Side-chain edits at an antibody interface with Roundabout 1

The target, Roundabout 1 from Desmophyllum pertusum (possibly a single domain of the protein): MAVPPQFTETLDRVIKVTYNSVASISCRVFGFPAPTIVWSRGLVSLPQGRTTITNGTLNISNFSPQDSGTYQCKATNKLGYVRALTTLIYAKPGKNQ

The starting antibody Fv: VH: QVQLQQSGAELVKPGASVKLSCKASGYTFTDYFVYWVKQRPGQGLEWIGEIETSYGHTNFNEKFKSKATLTVDKSSSTAYMQLSSLTSEDSAVYYCTRGMDLQYWGQGTLVTVSA VL: DIQMTQSPASLSVSVGETVTITCRASENLDYVLAWYQQKQGKSPQLLVYAAFLLADGVPSRFSGSGSGTQYSLKINSLQSEDFGSYYCQHFSNNSFTFGGGTKLEIK

A model of the two together, with the target as the first chain:
């Protein structure tokens, strides 16, 4: 039986990420056929050489200020789509925003 | 270079339909949604709806659900919007735009509905 | 549905002045807020995304700030090419919302 994509976990809407740490965001979706998951960032590509996507989880190593932005997980199959947004904000030590 | 090229201006009669096109280039068409926006003369921006470009799934602002139909042709990287049962309220500039942050906009298509 | 109230609706200012435009939302936007400039007869152009990040090619006299339900666009040392209309915009999982706009005019 075909099932459209549905999130099984809520994405954190905002994640503050410190310098040189790993940002990890999991896009947890069920559906049948298995949804295709695409991570994107609007203006620019995902950080080159520092991004891995495994089983719907986006990892960005060595996070730096230029990696800040809104990231989108899109999950699609022939029955529909879901998407979610997560804003990653570089958190400089001692700075409040 | 990312570009969205929209079809030319339309002069149409009340009750007719019109189909507007938005040809995309410079990026992987199926990675991004296409959004459509309406702007009446001298007024603000109004979201019409979106289309997921790999399967053609759509979501609409409820106001436009019975007015607009969105489709894509992946082979030509072109999105379409058909507006039906036109009235003077549909006279506007219509934009297509890419992605959630809307950094790339088409040049707009003027639709004028006139008896 | 998220409601967004943009203020002021219009503003008459001189070149060289500093301008602040505010967008207030009915709920927390979690920094998912963009600012656009639209010159007469042209399509909108992105200035700021994620509340405070400048889009490519946007002069540094533009800045975005805010959190929660209130966000601002600031233009320092206004230039003649900055006159036009400005819009805030929020995108959620299932809706787009534009602010009502701010028309920036030469005094």
């Amino acid at each position: 039986m075909a099932v459209p994509p549905q999130f099984t976990e809520t994405l954190d809407r905002v994640i503050k990420v410190t310098y040189n740490s790993v940002a990890s965001i999991s896009c947890r979706v069920f559906g049948f056929p298995a949804p295709t998951i695409v991570w994107s960032r609007g203006l620019v590509s995902l950080p080159q050489g520092r991004t891995t996507i495994t089983n719907g989880t986006l990892n960005i190593s060595n996070f730096s200020p230029q990696d800040s932005g809104t990231y989108q997980c899109k999950a699609t199959n022939k029955l529909g789509y879901v998407r979610a947004l997560t804003t990653l904000i570089y958190a400089k030590p001692g700075k409040n925003q | 270079q990312v570009q969205l090229q929209q079809s030319g201006a339309e002069l149409v009669k009340p009750g007719a339909s019109v189909k507007l096109s938005c040809k995309a280039s410079g990026y992987t068409f199926t990675d991004y949604f296409v959004y459509w926006v309406k702007q009446r003369p001298g007024q603000g921006l109004e979201w019409i709806g979106e289309i997921e470009t790999s399967y053609g799934h759509t979501n609409f602002n409820e106001k436009f659900k019975s007015k607009a139909t969105l489709t894509v042709d992946k082979s030509s990287s072109t999105a379409y919007m058909q507006l039906s049962s036109l009235t003077s309220e549909d006279s506007a500039v219509y934009y297509c735009t890419r992605g959630m942050d809307l950094q790339y906009w088409g040049q707009g298509t003027l639709v004028t509905v006139s008896a | 549905d998220i409601q967004m109230t943009q203020s002021p609706a219009s503003l008459s200012v001189s070149v060289g002045e500093t301008v602040t435009i505010t967008c207030r939302a009915s709920e927390n936007l979690d920094y998912v807020l963009a600012w656009y400039q639209q010159k007469q007869g042209k399509s909108p152009q992105l200035l700021v995304y994620a509340a405070f990040l400048l889009a490519d090619g946007v002069p540094s006299r533009f800045s975005g700030s805010g959190s929660g339900t209130q966000y601002s666009l600031k233009i320092n040392s206004l230039q003649s090419e900055d006159f036009g209309s400005y819009y805030c915009q929020h995108f959620s999982n299932n809706s787009f919302t534009f602010g009502g706009g701010t028309k920036l005019e030469i005094k």

The site lay largely on the target's strands. The starting heavy chain met K74, Y81, R83 and the stretch from T76 to G80, while the light chain covered R13, V14, S68, G69 and the strand running from R83 to I89. Both chains reached L43 in a loop.

Antibody residues are labelled heavy or light, and unlabelled residues belong to the target; numbering is sequential along each chain. Every structure and binding effect here was computed, not measured. Each mutant was built on and compared with the current lead, the best design up to that point.

Mutant 1. Heavy Y32->W and light F52->W left computed binding about level. The heavy tryptophan rested against S40, where the tyrosine had only grazed R41, while the light tryptophan loosened the phenylalanine's contact with I89. Larger rings brought no net benefit, and the starting design remained the current lead.

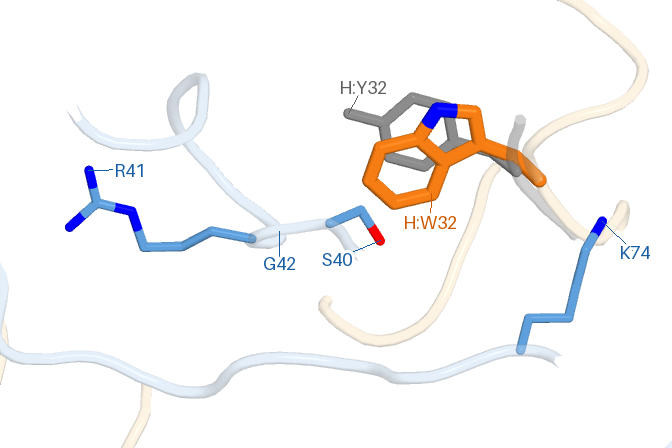
Heavy Y32->W beside S40, R41 and G42, with the old side chain gray, the new one orange and target residues blue. Here and below, any dashes link polar atoms that lie close in one sampled model; the text goes by what most predictions agree on, which may be fewer bonds.

Mutant 2. Heavy Y104->R, light V32->T and light L53->M had no appreciable effect on predicted stability. The first two positions made only glancing contacts before and after, and methionine lay against S68 as leucine had. Light N93 gained a hydrogen bond to the L85 backbone, but the edits were not kept.

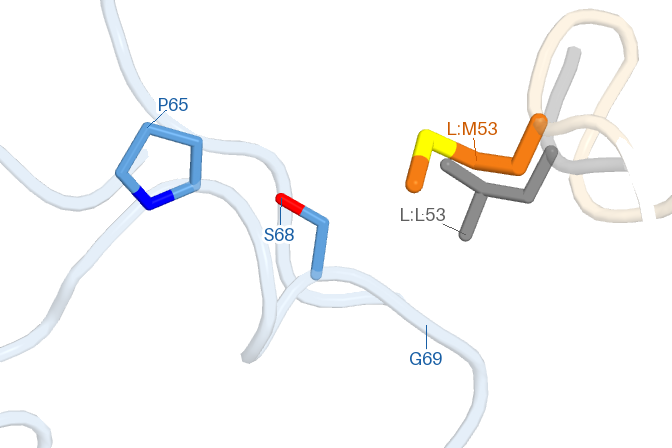
Light L53->M near P65, S68 and G69.

Mutant 3. With light N28->Y and light D30->G, computed binding held steady. Glycine gave up the aspartate's salt bridge to R13 and its backbone hydrogen bond to T87. However, the new tyrosine settled against R13, and the backbones of light Y28 and light L29 both hydrogen-bonded to that arginine. Gains and losses may have cancelled, and the current lead stood.

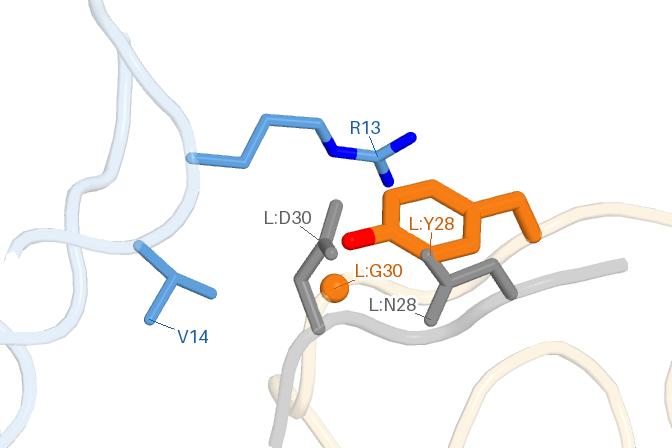
Light D30->G and light N28->Y with R13 and V14.

Mutant 4. Heavy N59->L with light F52->Y was predicted to be roughly neutral and was set aside. Heavy position 59 only brushed Y81 with either side chain. The light tyrosine lost the contact with I89, suggesting that light F52 contributed little there.

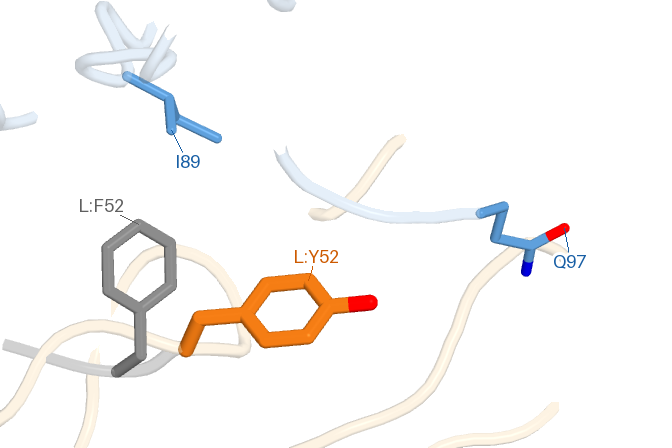
Light F52->Y near I89 and Q97.

Mutant 5. Heavy Y55->T, heavy T58->M and light D30->N sent computed binding sharply down. The ring of heavy Y55 had covered T76, N77 and K78, whereas the short threonine scarcely reached T76. Heavy E52 also lost T76, heavy H57 lost L79, and methionine lost a faint contact with Y81. Light N30 kept V14 but released R13 and T87. Removal of the broad aromatic surface was a plausible cause, though it was not tested alone.

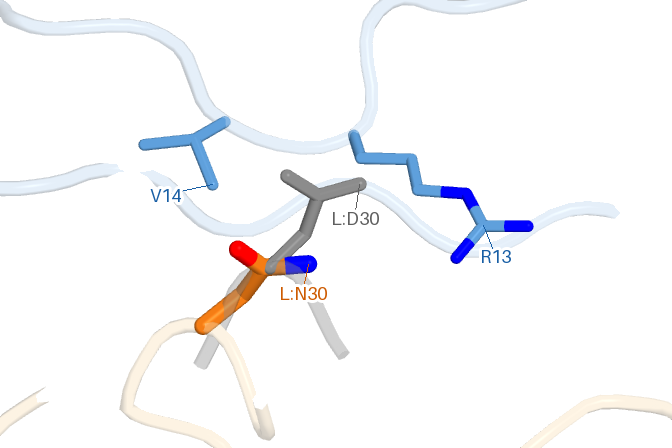
Light D30->N beside R13 and V14.

Mutant 6. Light A50->N and light F52->H neither stabilized nor destabilized the modelled complex appreciably. Asparagine stayed against G69 and added a hydrogen bond to T70, histidine left I89, and light N93 bonded to the L85 backbone. The extra hydrogen bonds were not enough to displace the current lead.

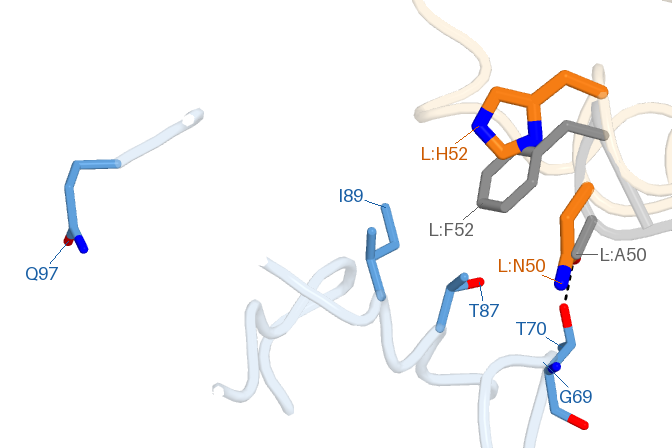
Light A50->N and light F52->H with G69, T70, T87 and I89.

Mutant 7. Heavy Y55->N and light S92->R were predicted to destabilize the complex severely. The mutant could not be placed reliably on the target, so its contacts were unknown. Asparagine may have been too small to replace the ring over T76 to K78, echoing mutant 5. The arginine, introduced where serine had skirted R83 and L85, could also have met charge repulsion.

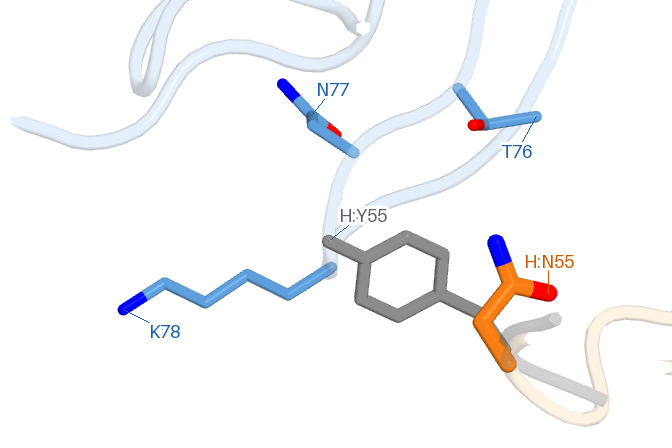
Heavy Y55->N, overlaid on the current lead's pose, with T76, N77 and K78.

Mutant 8. Light D30->N, light F91->R and light N93->D raised computed binding. The salt bridge to R13 passed from light position 30 to light D93, which retained its backbone bond to R83, packed against R83 and A84, and bonded to the L85 backbone. Light N30 preserved the other contacts with R13, V14 and T87. Light R91 exchanged packing on L85 for a hydrogen bond to Q72, although it sat near the like-charged R83. The richer polar network probably explained the gain, and all three edits entered the current lead.

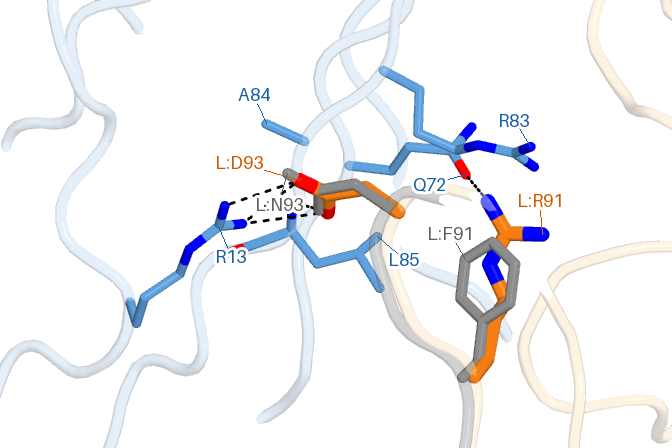
Light N93->D and light F91->R among R13, Q72, R83, A84 and L85.

Mutant 9. After heavy F33->W, light Y31->E and light F52->V, computed binding fell steeply. Light Y31 had spanned V14, T87 and I89, a largely nonpolar patch ill suited to glutamate, which only grazed I89. Valine lost I89 altogether. Heavy W33 held K74 and Y81 but not R83, and its bulk may have disturbed its neighbours: heavy Y35 lost its hydrogen bond to R83, and heavy E50 and heavy E52 lost contacts with Y81.

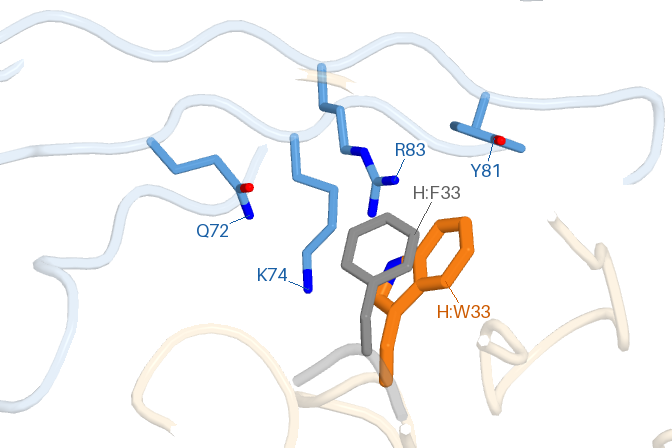
Heavy F33->W with Q72, K74, Y81 and R83.

Mutant 10. Heavy M100->D and light F96->Y were predicted to stabilize the complex. Methionine had packed against G42, T70, Q72 and L85; aspartate instead formed a hydrogen bond to Q72 and a salt bridge to K74, apparently suiting this polar, positive spot. Heavy E52 gave up its own bridge to K74, and heavy F33 and heavy Y35 lost contacts with R83, which the new light tyrosine just touched. Both edits were carried forward.

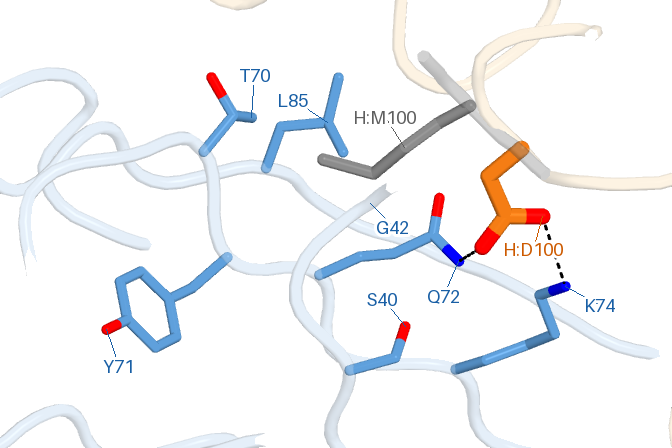
Heavy M100->D with G42, T70, Q72, K74 and L85.

Mutant 11. Light A50->D and light S92->I made little difference to computed binding. Aspartate hydrogen-bonded to the side chain and backbone of T70, while isoleucine remained peripheral. Light Y49 reached G42 and light N94 bonded to R83, but light D93 lost R83 and light R91 lost L85. As in mutant 6, bonding to T70 came with no net gain, and the current lead was retained.

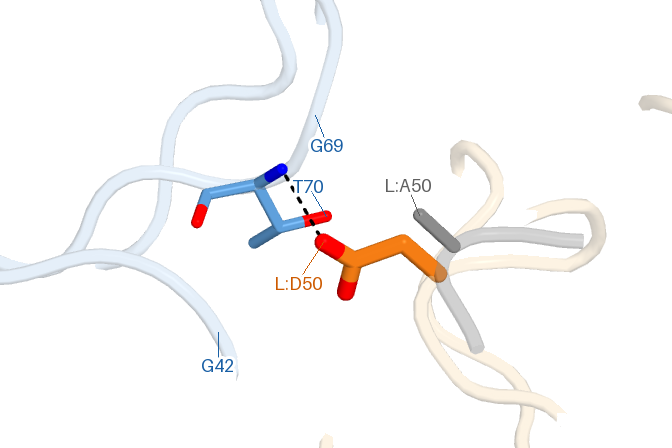
Light A50->D beside G42, G69 and T70.

Mutant 12. Light Y31->G with light D93->Y lowered computed binding greatly. Glycine left V14, T87 and I89 without their aromatic partner. The new tyrosine kept only the backbone bond to R83, forfeiting the R13 salt bridge and the contacts with A84 and L85. Light N30 also slipped from R13 and T87. Either edit could have accounted for much of the loss.

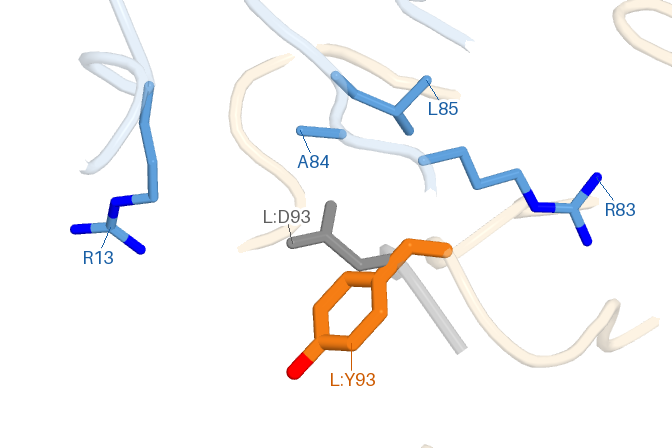
Light D93->Y with R13, R83, A84 and L85.

Mutant 13. Light Y31->T, light L53->N and light S92->Y were strongly destabilizing in the prediction. Threonine managed only a faint contact with T87, and light position 53 remained marginal near S68. Light Y92 reached R13, but light D93 no longer packed against R83 and A84. Every replacement of light Y31 had now accompanied a large drop, pointing to a need for its ring, although other edits were always present.

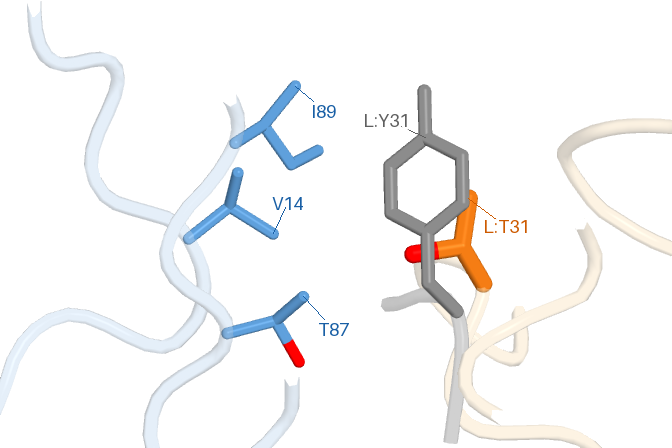
Light Y31->T facing V14, T87 and I89.

Mutant 14. Computed binding went down with heavy F33->A and heavy H57->P. Alanine lost Y81 and hardly reached K74. Proline, which cannot donate hydrogen bonds, stayed against G80 and Y81 but lost the histidine's bonds to the N77 and G80 backbones and its packing on K78 and L79. Both edits thinned the same part of the interface, so their effects could not be separated.

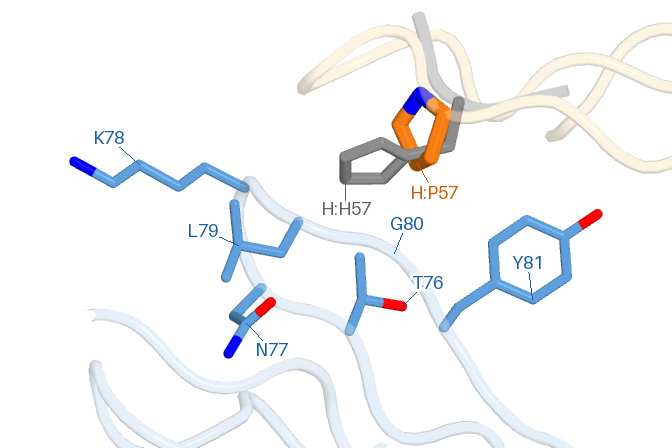
Heavy H57->P along the target segment from T76 to Y81.

Mutant 15. Heavy N59->D and light Y49->F were predicted to destabilize the complex. Heavy position 59 still only skimmed Y81. The light framework ring shifted from L43 to V44, and light L46 also lost L43. Reduced coverage of that leucine may have mattered, but these small contact changes did not clearly explain the decline.

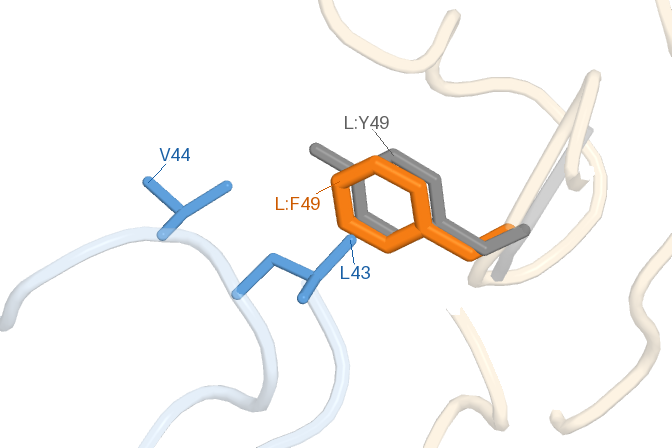
Light Y49->F beside L43 and V44.

Mutant 16. For heavy E50->V with light Y49->M, computed binding dropped heavily. No dependable model of the complex emerged. Valine could supply neither the glutamate's hydrogen bond to Y81 nor its salt bridge to R83, a likely source of the damage. The simultaneous replacement of the light tyrosine at L43 left that attribution uncertain.

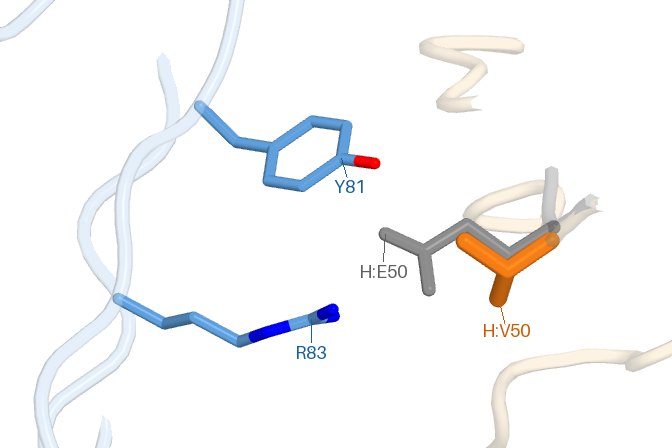
Heavy E50->V, overlaid on the current lead's pose, with Y81 and R83.

Mutant 17. Heavy D101->E and light Y49->R moved computed binding up. The longer glutamate packed against G42, which aspartate had only brushed. Light R49 merely grazed V44; it and light L46 no longer met L43, and light V32 lost L85. Heavy Y32 and heavy Y104, however, now packed against L43. This transfer of the loop to the heavy chain may have underlain the gain, and both edits were kept.

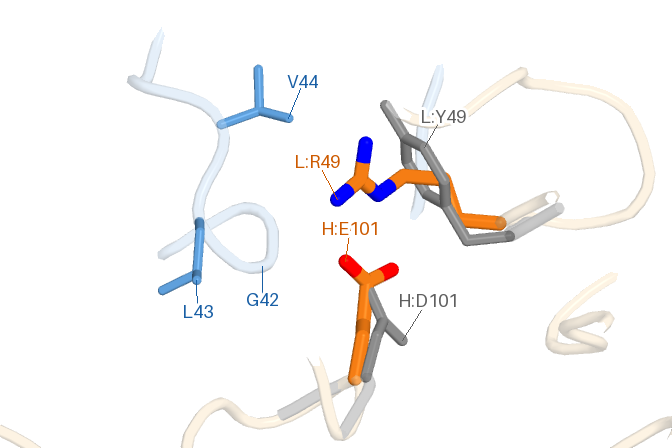
Heavy D101->E and light Y49->R around G42, L43 and V44.

Mutant 17 was the best design overall, with a confidently modelled interface and computed binding far above that of the start. It combined heavy M100->D and D101->E with light D30->N, Y49->R, F91->R, N93->D and F96->Y.

Its sequences: VH: QVQLQQSGAELVKPGASVKLSCKASGYTFTDYFVYWVKQRPGQGLEWIGEIETSYGHTNFNEKFKSKATLTVDKSSSTAYMQLSSLTSEDSAVYYCTRGDELQYWGQGTLVTVSA VL: DIQMTQSPASLSVSVGETVTITCRASENLNYVLAWYQQKQGKSPQLLVRAAFLLADGVPSRFSGSGSGTQYSLKINSLQSEDFGSYYCQHRSDNSYTFGGGTKLEIK

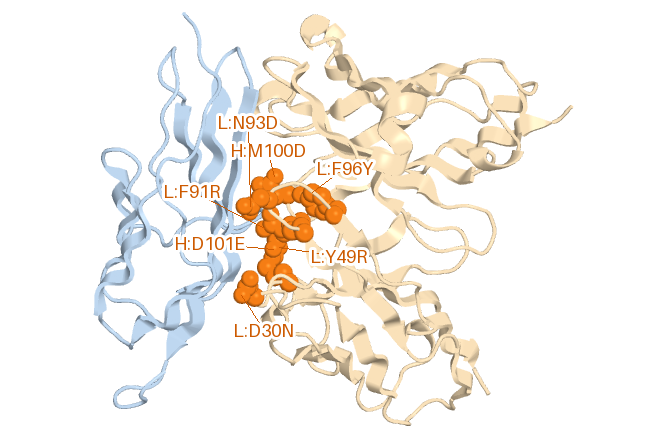
The whole final complex, with the target pale blue, the antibody pale orange and side chains that differ from the start as orange spheres.

The predictions favored acidic partners for the target's positive residues: heavy E50 for R83, heavy D100 for K74 and light D93 for R13, with heavy D100 and light R91 hydrogen-bonding to Q72. They also favored rings on the flanking surfaces: light Y31 across V14, T87 and I89, heavy Y55 over T76 to K78, heavy F33 against K74 and Y81, and heavy H57 bonding to the backbone from N77 to G80. L43 appeared to need cover, which the heavy chain could supply.

Light positions 50 and 52 tolerated variation, and extra bonds to T70 brought no evident reward. The changes to avoid, judging from mutants that always carried several edits, were shrinking heavy Y55 or light Y31, resizing heavy F33, placing proline at heavy position 57, and putting hydrophobic side chains in place of heavy E50 or light D93.